# Editing an antibody against the toxin HicA

The starting design is an antibody Fv, a pair of heavy-chain and light-chain variable domains, with no reliably predicted position on its target, toxin HicA from Campylobacterales. All structures and binding outcomes here are computed judgments of a modelled interface, not measurements.

Target sequence: MASKDKLLKRIQNNPKAVSFADLQKLLEYNGFVLDRVKGSHHTFYKGDITFTIPYRKPVKEIYVKIALKFIQGDNQ

Starting design: VH: EVQLQQSGPELVKPGASVKMSCKASGYIFTYRKMHWVKQKPGQGLEWIGFIRIDQGITKYNEKFKGKATLTSDKSSSTAYMELSSLTSKDSAVYYCARGAYGDNGLAYWGQGTTLTVSS VL: DVLMTQTPLSLPVSLGDQASISCRSSQSILDRRGNNLLEWYLQKPGQSPKLLIYKASNRFSGVPDRFSGSGSGTDFTLKISRVEAEDLGVYYCFQNSLWTGTFGGGTKLEIK

Computed backbone of the complex, before any changes:
């Protein structure tokens, strides 16, 4: 099982306890690029999508769930 | 369901300005670009530009710099395009459009706003 | 600026024919990640454009498999294996690889 698949499964199983580094790796594995950091705010792009995540330890669950939604196929 | 609802038709005199709207629903407005596209009657599509809603950053086709101004209102989930110094060459249908996932093309289109500039 | 040239301007067909539409860019649209952000749209009379193909060769959700796209760099092709009445209208290519977008001039697919 590839390491990005293990990371995805780990994050899906416990979205309340996700480090910023792990979420960033997941986004980058899925084609997002970190473009801009302004204070704690880290802005990622993938084409039409812009997604800004405040750094926090752990990352707030809402941002993890939104990232999973973008990664798992929906684009809404 | 993603929907883009554009403002109604406009009939204006040459030299005036017009501001048309595109109200978005069914998604998180600030996470997406909004594109604008022109189509003169019986003619092809022209890309005008986009606005990245979260930061207000715009990018324009060179042909439309100085003609079109793209803005948005995050609280109402509405994108706007203002066209200035109108002439008959500006008579067209104008579309707003939003991209699909990532780099996957313009999947969601408004119904179009018809602008008629009549002397 | 990038120019996108479509040929033919008009393509008369009988239902059931194969149709082939060409789109050529004035410069390569291959991006640094190896993608051609080349899209194909169909616009029927009185309707907004509808996305058919993205990244040169991927069908958008719900698009029949009789539509196929191919090409890279500067030369791209849309093929319809068996034209149906619902396929009639104007086809546009669009490049989105080079910071700004550019539509081709359009190809009208119509009955002979």
């Amino acid at each position: 099982m590839a390491s990005k698949d293990k990371l995805l499964k780990r994050i899906q199983n416990n979205p309340k306890a996700v480090s910023f580094a792990d979420l960033q790796k997941l986004l980058e594995y899925n084609g997002f690029v970190l473009d801009r950091v302004k204070g704690s705010h880290h802005t990622f792009y993938k084409g039409d999508i812009t997604f800004t995540i405040p750094y926090r330890k752990p990352v707030k669950e809402i941002y993890v769930k939104i990232a999973l939604k973008f990664i798992q196929g929906d684009n809404q | 369901e993603v929907q883009l609802q554009q403002s109604g038709p406009e009939l204006v005199k040459p030299g005036a300005s017009v501001k048309m709207s595109c109200k978005a629903s069914g998604y998180i407005f600030t996470y997406r670009k909004m594109h604008w596209v022109k189509q003169k009657p019986g003619q092809g599509l022209e890309w005008i530009g986009f606005i990245r809603i979260d930061q207000g950053i715009t990018k324009y086709n060179e042909k439309f710099k100085g003609k079109a101004t793209l803005t948005s209102d995050k609280s109402s989930s509405t994108a706007y395009m203002e066209l200035s110094s109108l002439t008959s060459k500006d008579s067209a249908v104008y579309y707003c459009a939003r991209g699909a996932y990532g780099d996957n093309g313009l999947a969601y289109w408004g119904q179009g706003t018809t602008l008629t500039v009549s002397s | 600026d990038v120019l996108m040239t479509q040929t033919p301007l008009s393509l008369p067909v009988s239902l059931g024919d194969q149709a082939s539409i060409s789109c050529r860019s004035s410069q390569s649209i291959l991006d640094r990640r190896g993608n051609n952000l080349l899209e194909w749209y169909l616009q029927k009379p009185g309707q907004s454009p509808k996305l058919l193909i993205y990244k040169a060769s991927n069908r958008f959700s719900g698009v029949p498999d009789r539509f196929s796209g191919s090409g890279s760099g500067t030369d791209f092709t849309l093929k319809i294996s068996r034209v149906e009445a619902e396929d009639l209208g104007v086809y546009y290519c669009f490049q989105n690889s080079l910071w700004t977008g550019t539509f081709g001039g359009g190809t009208k697919l119509e009955i002979k």

Numbering is sequential along each chain. Each variant is made from the best design so far, the incumbent, and compared with it.

## 1. Edits in CDR-H3 and CDR-L3

Problem. A variant has arginine in place of heavy-chain Ala100, isoleucine in place of heavy-chain Asp103 and arginine in place of light-chain Trp99. True or false: it is predicted to outperform the incumbent.

Solution. False, it is predicted to underperform. Neither design settles on the target, so contacts cannot explain the difference.

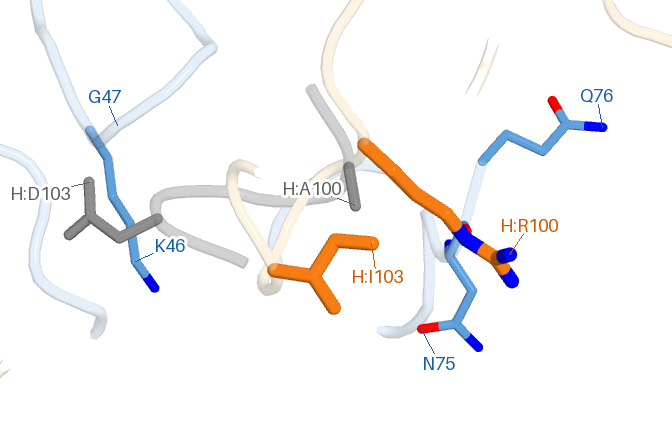
Heavy-chain Arg100 and Ile103 with target Lys46 and Asn75, showing old side chains in gray, new ones in orange and the target in blue. These views use one predicted model apiece and draw its polar contacts as dashes; the text follows the consensus of the predictions, so the two can differ.

## 2. Edits in CDR-H1 and CDR-H3

Problem. The heavy chain takes glutamate in place of Tyr27 and aspartate in place of both Gly99 and Tyr101. Could you say whether predicted attachment improves?

Solution. No, it is expected to attach less well. The added acids produce no dependable pose, leaving the cause unclear.

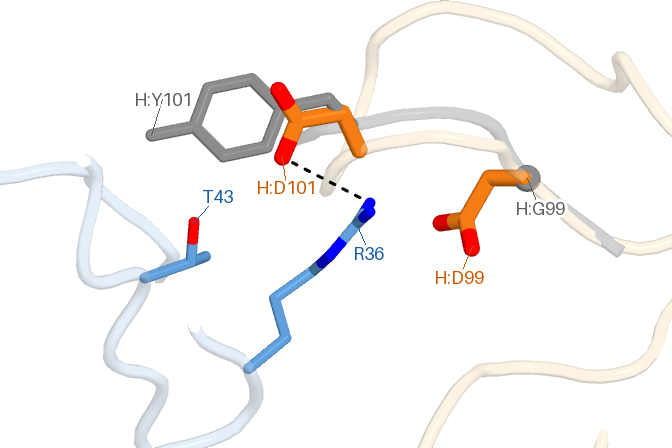
Heavy-chain Asp99 and Asp101 with target Arg36 and Thr43, the old binder overlaid on the new pose.

## 3. Edits in CDR-H2 and CDR-H3

Problem. The heavy chain takes leucine in place of Gln55, aspartate in place of Arg98 and methionine in place of Tyr101. A colleague expects poorer binding. Does the prediction agree?

Solution. Yes, predicted binding is poorer. Placement remains uncertain, with no contacts to interpret, and the starting design stays.

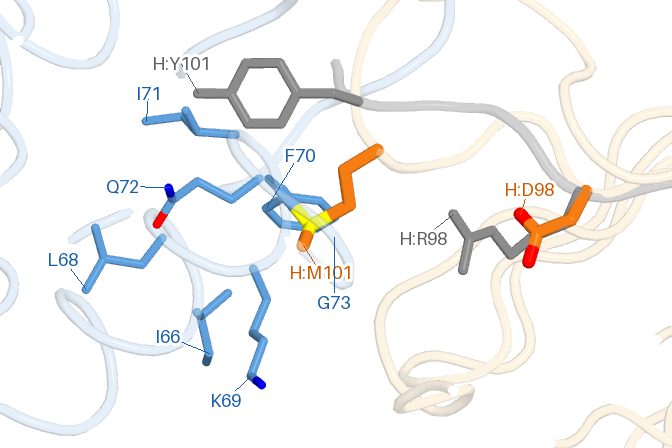
Heavy-chain Asp98 and Met101 with target Ile66, Phe70 and Gly73, the old binder overlaid on the new pose.

## 4. Edits within CDR-H3

Problem. The heavy chain takes serine in place of Tyr101, alanine in place of Gly102 and glycine in place of Asn104. True or false: this variant should outperform the incumbent.

Solution. True, it is predicted to bind better and becomes the incumbent. A definite pose emerges. Ala102 rests against target Lys46 and Ile49 and hydrogen-bonds, backbone to backbone, with Asp48. Ser101 grazes target Asp48, Ile49 and Asn75, while Gly104 makes no lasting contact. Small side chains may let the loop approach closely, though no edit is tested alone.

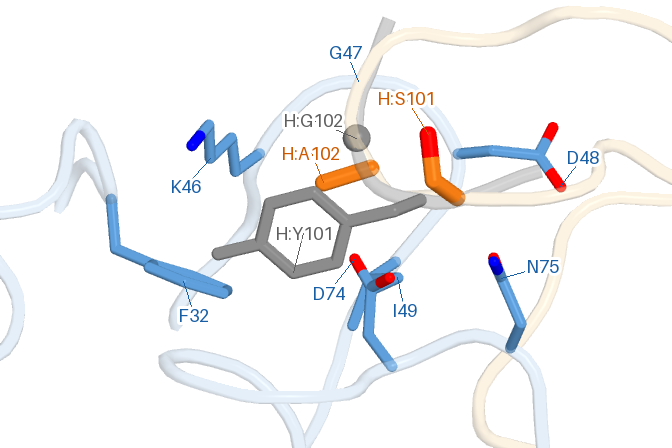
Heavy-chain Ser101 and Ala102 with target Lys46, Asp48, Ile49 and Asn75.

## 5. Edits in CDR-H3 and CDR-L1

Problem. Consider arginine in place of heavy-chain Ala100, isoleucine in place of heavy-chain Asp103 and phenylalanine in place of light-chain Leu37. Is attachment predicted to improve?

Solution. No, predicted attachment is far weaker, and the pose is lost. In the incumbent, Ala100 only brushes target Asp74 and Asn75, Asp103 brushes Lys46, and Leu37 has no persistent target contact. Such light contacts do not explain the collapse.

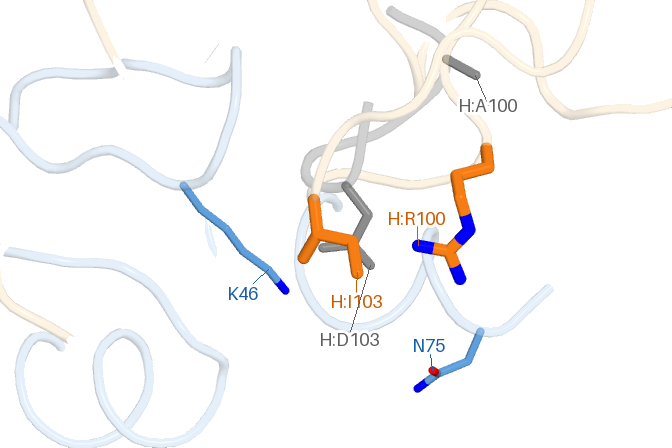
Heavy-chain Arg100 and Ile103 with target Lys46 and Asn75.

## 6. Edits in CDR-H2, CDR-H3 and CDR-L1

Problem. Take aspartate in place of heavy-chain Gln55, asparagine in place of heavy-chain Ser101 and lysine in place of light-chain Arg32. Is a colleague right to expect poorer binding?

Solution. No, predicted binding is stronger, and all three edits carry forward. Gln55 merely lies against target Arg36, whereas Asp55 forms a salt bridge with it. Asn101 trades serine's glancing contacts for packing on target Gly73, and position 32 stays off the interface. These gains may outweigh the like charges brought together: Asp55 near target Asp35, and light-chain Arg33 near target Lys46.

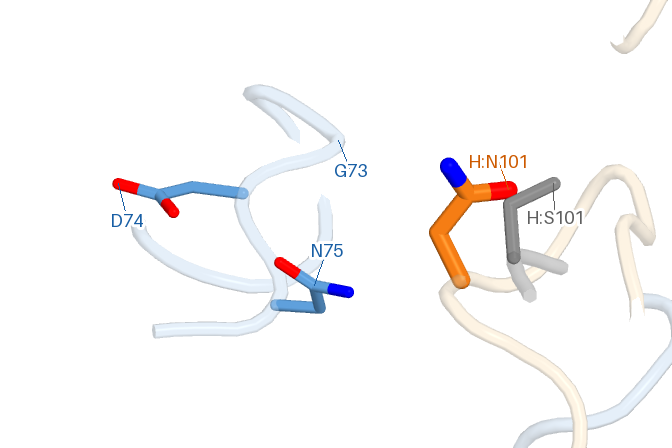
Heavy-chain Asn101 with target Gly73, Asp74 and Asn75.

## 7. An edit in CDR-L3

Problem. True or false: arginine in place of light-chain Trp99 is predicted to outperform the incumbent.

Solution. False, the two roughly tie in prediction, so the incumbent stays. Neither side chain steadily touches the target. Elsewhere, heavy-chain Asn101 leaves target Gly73 and light-chain Arg33 moves away from target Lys46, a loss and a relief that may cancel.

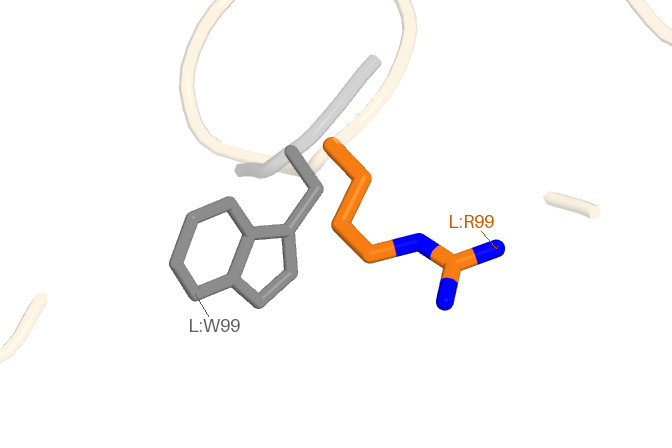
Light-chain Arg99, with no target residue near enough to draw.

## 8. Edits in CDR-H3 and CDR-L2

Problem. With glutamate in place of heavy-chain Ala102 and asparagine in place of light-chain Phe60, would you expect better attachment?

Solution. No, predicted attachment is much worse, and no reliable pose remains. Ala102 fits against target Lys46 and Ile49 while bonding to Asp48's backbone, so a longer, acidic side chain plausibly brings crowding and repulsion. Phe60 only skims target Asn75, but its replacement may contribute.

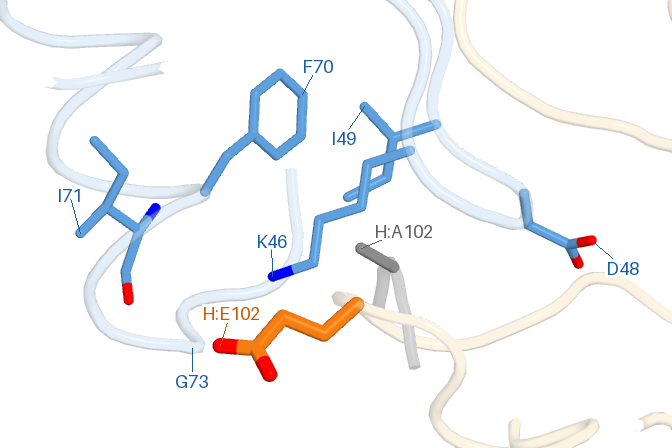
Heavy-chain Glu102 with target Lys46, Asp48, Ile49 and Phe70.

## 9. Edits in CDR-H3, the framework and CDR-L3

Problem. A colleague expects poorer binding with isoleucine in place of heavy-chain Asp103, phenylalanine in place of light-chain Tyr54 and arginine in place of light-chain Trp99. Is that the prediction?

Solution. No, modelled binding strengthens, and this variant takes over. Position 103 gives up a salt bridge with target Lys46 for slight contact with Asp74. Phe54 just reaches target Gln76, where tyrosine has no steady contact, and Arg99 remains clear. Heavy-chain Asn101 gains a hydrogen bond to target Gly73's backbone, and Ala102's backbone bonds to target Asp74. Removing an acid may help the loop settle beside Asp74.

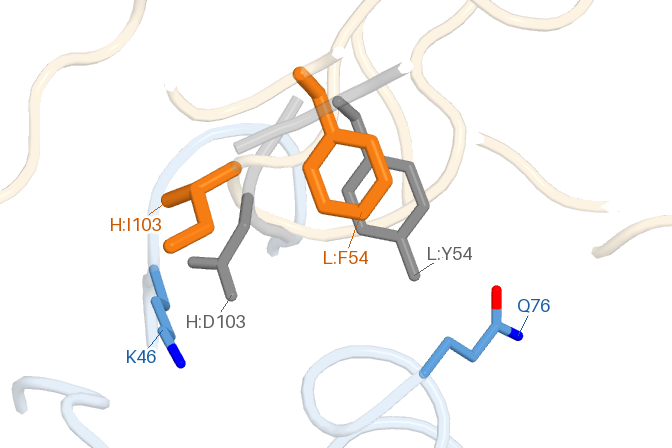
Heavy-chain Ile103 and light-chain Phe54 with target Lys46 and Gln76.

## 10. An edit in CDR-H1

Problem. True or false: arginine in place of heavy-chain Tyr31 should outperform the incumbent.

Solution. False, it is predicted to underperform badly, losing its defined pose. Tyr31 lies on target Phe51, Ile66 and Phe70 and pairs its backbone with Thr50. A flexible, charged side chain is probably a poor substitute for a ring on this hydrophobic patch.

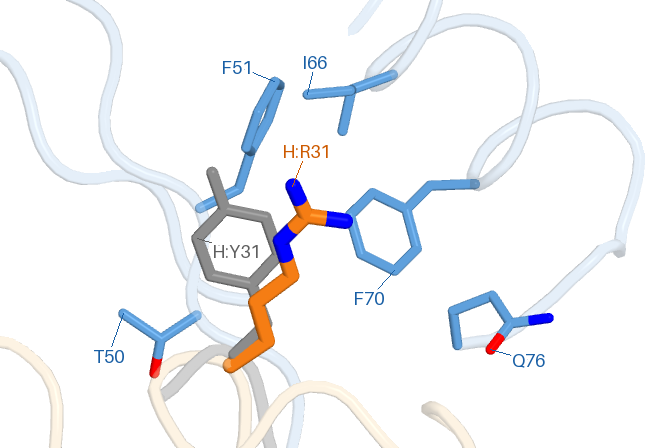
Heavy-chain Arg31 with target Thr50, Phe51, Ile66 and Phe70.

## 11. Edits in CDR-H1 and CDR-H3

Problem. The heavy chain takes isoleucine in place of Tyr31 and leucine in place of Arg98. Could you say whether predicted attachment improves?

Solution. No, it falls sharply in prediction, and placement becomes uncertain. Isoleucine is hydrophobic but lacks tyrosine's broad, flat face, so shape may matter on the Phe51 and Phe70 patch. However, Arg98, which lightly touches target Asp48, changes too and could share the blame.

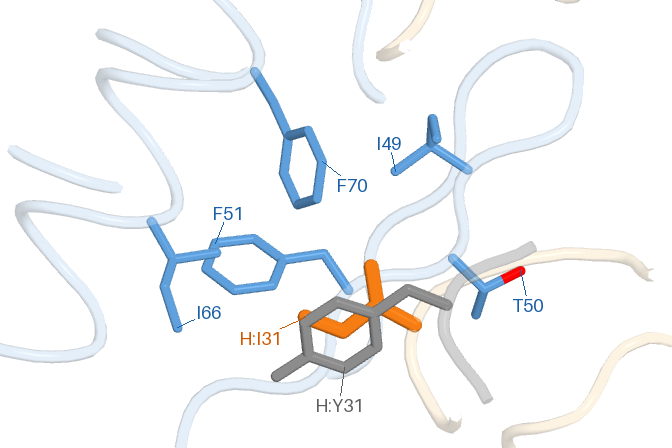
Heavy-chain Ile31 with target Phe51, Ile66 and Phe70.

## 12. Edits within CDR-H3

Problem. The heavy chain takes alanine in place of Gly99 and arginine in place of Ala100. Is a colleague's forecast of poorer binding borne out?

Solution. No, computed binding is stronger, and both edits stay. Ala99 packs against target Asp48, which glycine scarcely reaches. Arg100 hydrogen-bonds to target Gly73's backbone, where alanine has no stable contact. Gly73 lies near a helix's C-terminal end, where exposed carbonyls generally welcome positive side chains. With Arg100 and Ile103 now both accepted, light-chain Phe37 becomes a suspect in variant 5, although the backgrounds differ.

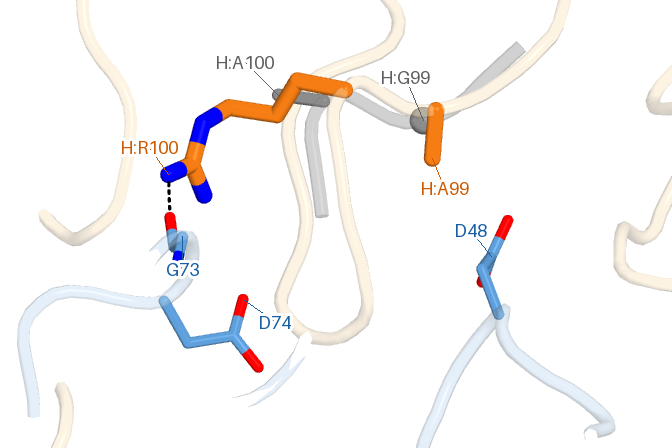
Heavy-chain Ala99 and Arg100 with target Asp48, Gly73 and Asp74.

## 13. Edits in CDR-H1 and CDR-H3

Problem. The heavy chain takes tryptophan in place of Arg32 and lysine in place of Arg100. True or false: this variant is predicted to outperform the incumbent.

Solution. True, predicted binding improves, making it the incumbent. Arg32 packs on target Ile49, while Trp32 covers Asp48 as well. Position 100 shifts its hydrogen bond from the backbone of target Gly73 to that of Gln76. The broad ring may compensate for losses elsewhere: heavy-chain Asn101's bonds to target Asp74 and Phe70's backbone, and Ile103's packing on target Lys46. Neither edit is isolated.

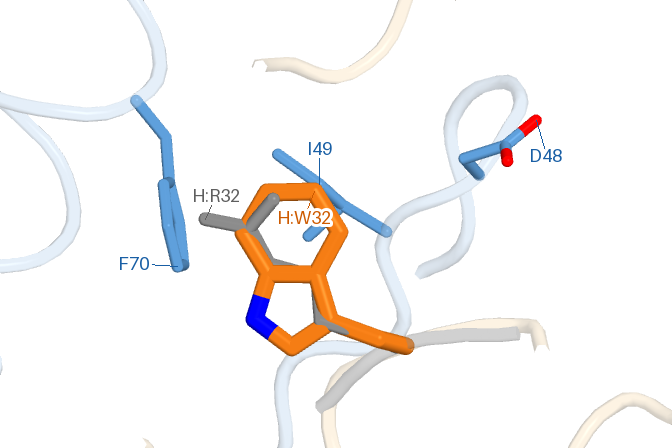
Heavy-chain Trp32 with target Asp48, Ile49 and Phe70.

## 14. An edit in CDR-H3

Problem. With serine in place of heavy-chain Asn101, is attachment expected to improve?

Solution. Yes, it attaches better in prediction, and serine is kept. Asn101 lies on target Gly73 and bonds to the backbone of Gly73 and Asp74. Ser101 packs on both and hydrogen-bonds to Asp74, which the backbones of heavy-chain Ala102 and Ile103 now also engage. Heavy-chain Asp54 and Asp55 lose their bonds to target Tyr45. The shorter side chain probably lets the loop close around Asp74, suggesting that variant 6 may owe its gain to its other edits.

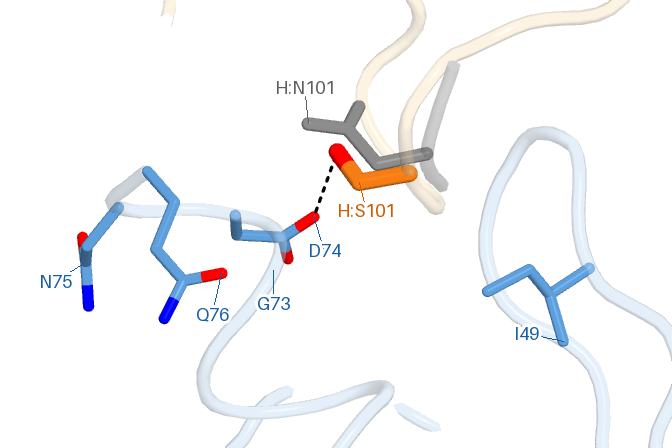
Heavy-chain Ser101 with target Gly73, Asp74 and Asn75.

## 15. Edits within CDR-H3

Problem. The heavy chain takes alanine in place of Lys100 and glutamate in place of Ile103. A colleague expects poorer binding. Does the prediction agree?

Solution. Yes, predicted binding weakens, and the incumbent stays. Ala100 only grazes target Asp74, forfeiting lysine's bond to Gly73's backbone. Glu103 forms a salt bridge with target Lys46 but loses isoleucine's packing and backbone bond at Asp74. Heavy-chain Ser101 loses its packing on target Gly73 and bond to Asp74, and light-chain Phe54 leaves target Asn75, while light-chain Arg33 gains contact with target Gly31. As in variant 9, gripping Asp74 seems more valuable than pairing with Lys46.

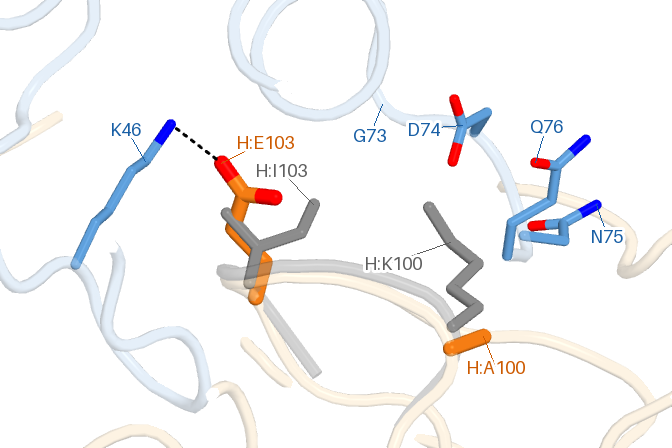
Heavy-chain Ala100 and Glu103 with target Lys46, Gly73 and Asp74.

## The resulting design

Variant 14 is the best overall, with a confidently modelled interface and far better predicted binding than the start.

Final sequence: VH: EVQLQQSGPELVKPGASVKMSCKASGYIFTYWKMHWVKQKPGQGLEWIGFIRIDDGITKYNEKFKGKATLTSDKSSSTAYMELSSLTSKDSAVYYCARAKSAIGGLAYWGQGTTLTVSS VL: DVLMTQTPLSLPVSLGDQASISCRSSQSILDKRGNNLLEWYLQKPGQSPKLLIFKASNRFSGVPDRFSGSGSGTDFTLKISRVEAEDLGVYYCFQNSLRTGTFGGGTKLEIK

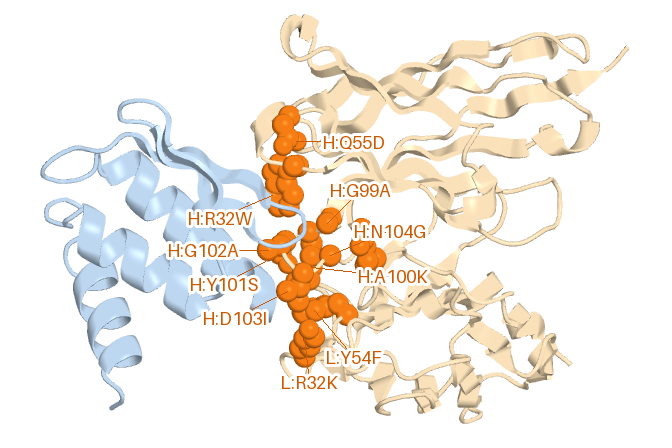
The final complex, with the target pale blue, the binder pale orange and side chains that differ from the start as orange spheres.

## What this target wants

The predictions favor aromatic side chains at heavy-chain positions 31 and 32. Tyr31 covers target Phe51 and Phe70 and pairs with Thr50's backbone, while Trp32 covers Asp48, Ile49 and Phe70. Heavy-chain Lys33, His35, Ala99 and Ala102 surround target Asp48, and heavy-chain Asp54 supplies the final salt bridge to target Arg36.

In CDR-H3, they favor small residues at 99, 101 and 102, a positive residue at 100 to reach target Gly73's backbone, and isoleucine at 103. This lets Ser101 and the loop's backbone hold target Asp74, with light-chain Phe54 resting on target Asn75 and Gln76.

They disfavor replacing heavy-chain Tyr31 and, less certainly because other edits accompany them, acids at heavy-chain positions 102 and 103, even when a salt bridge to target Lys46 is available.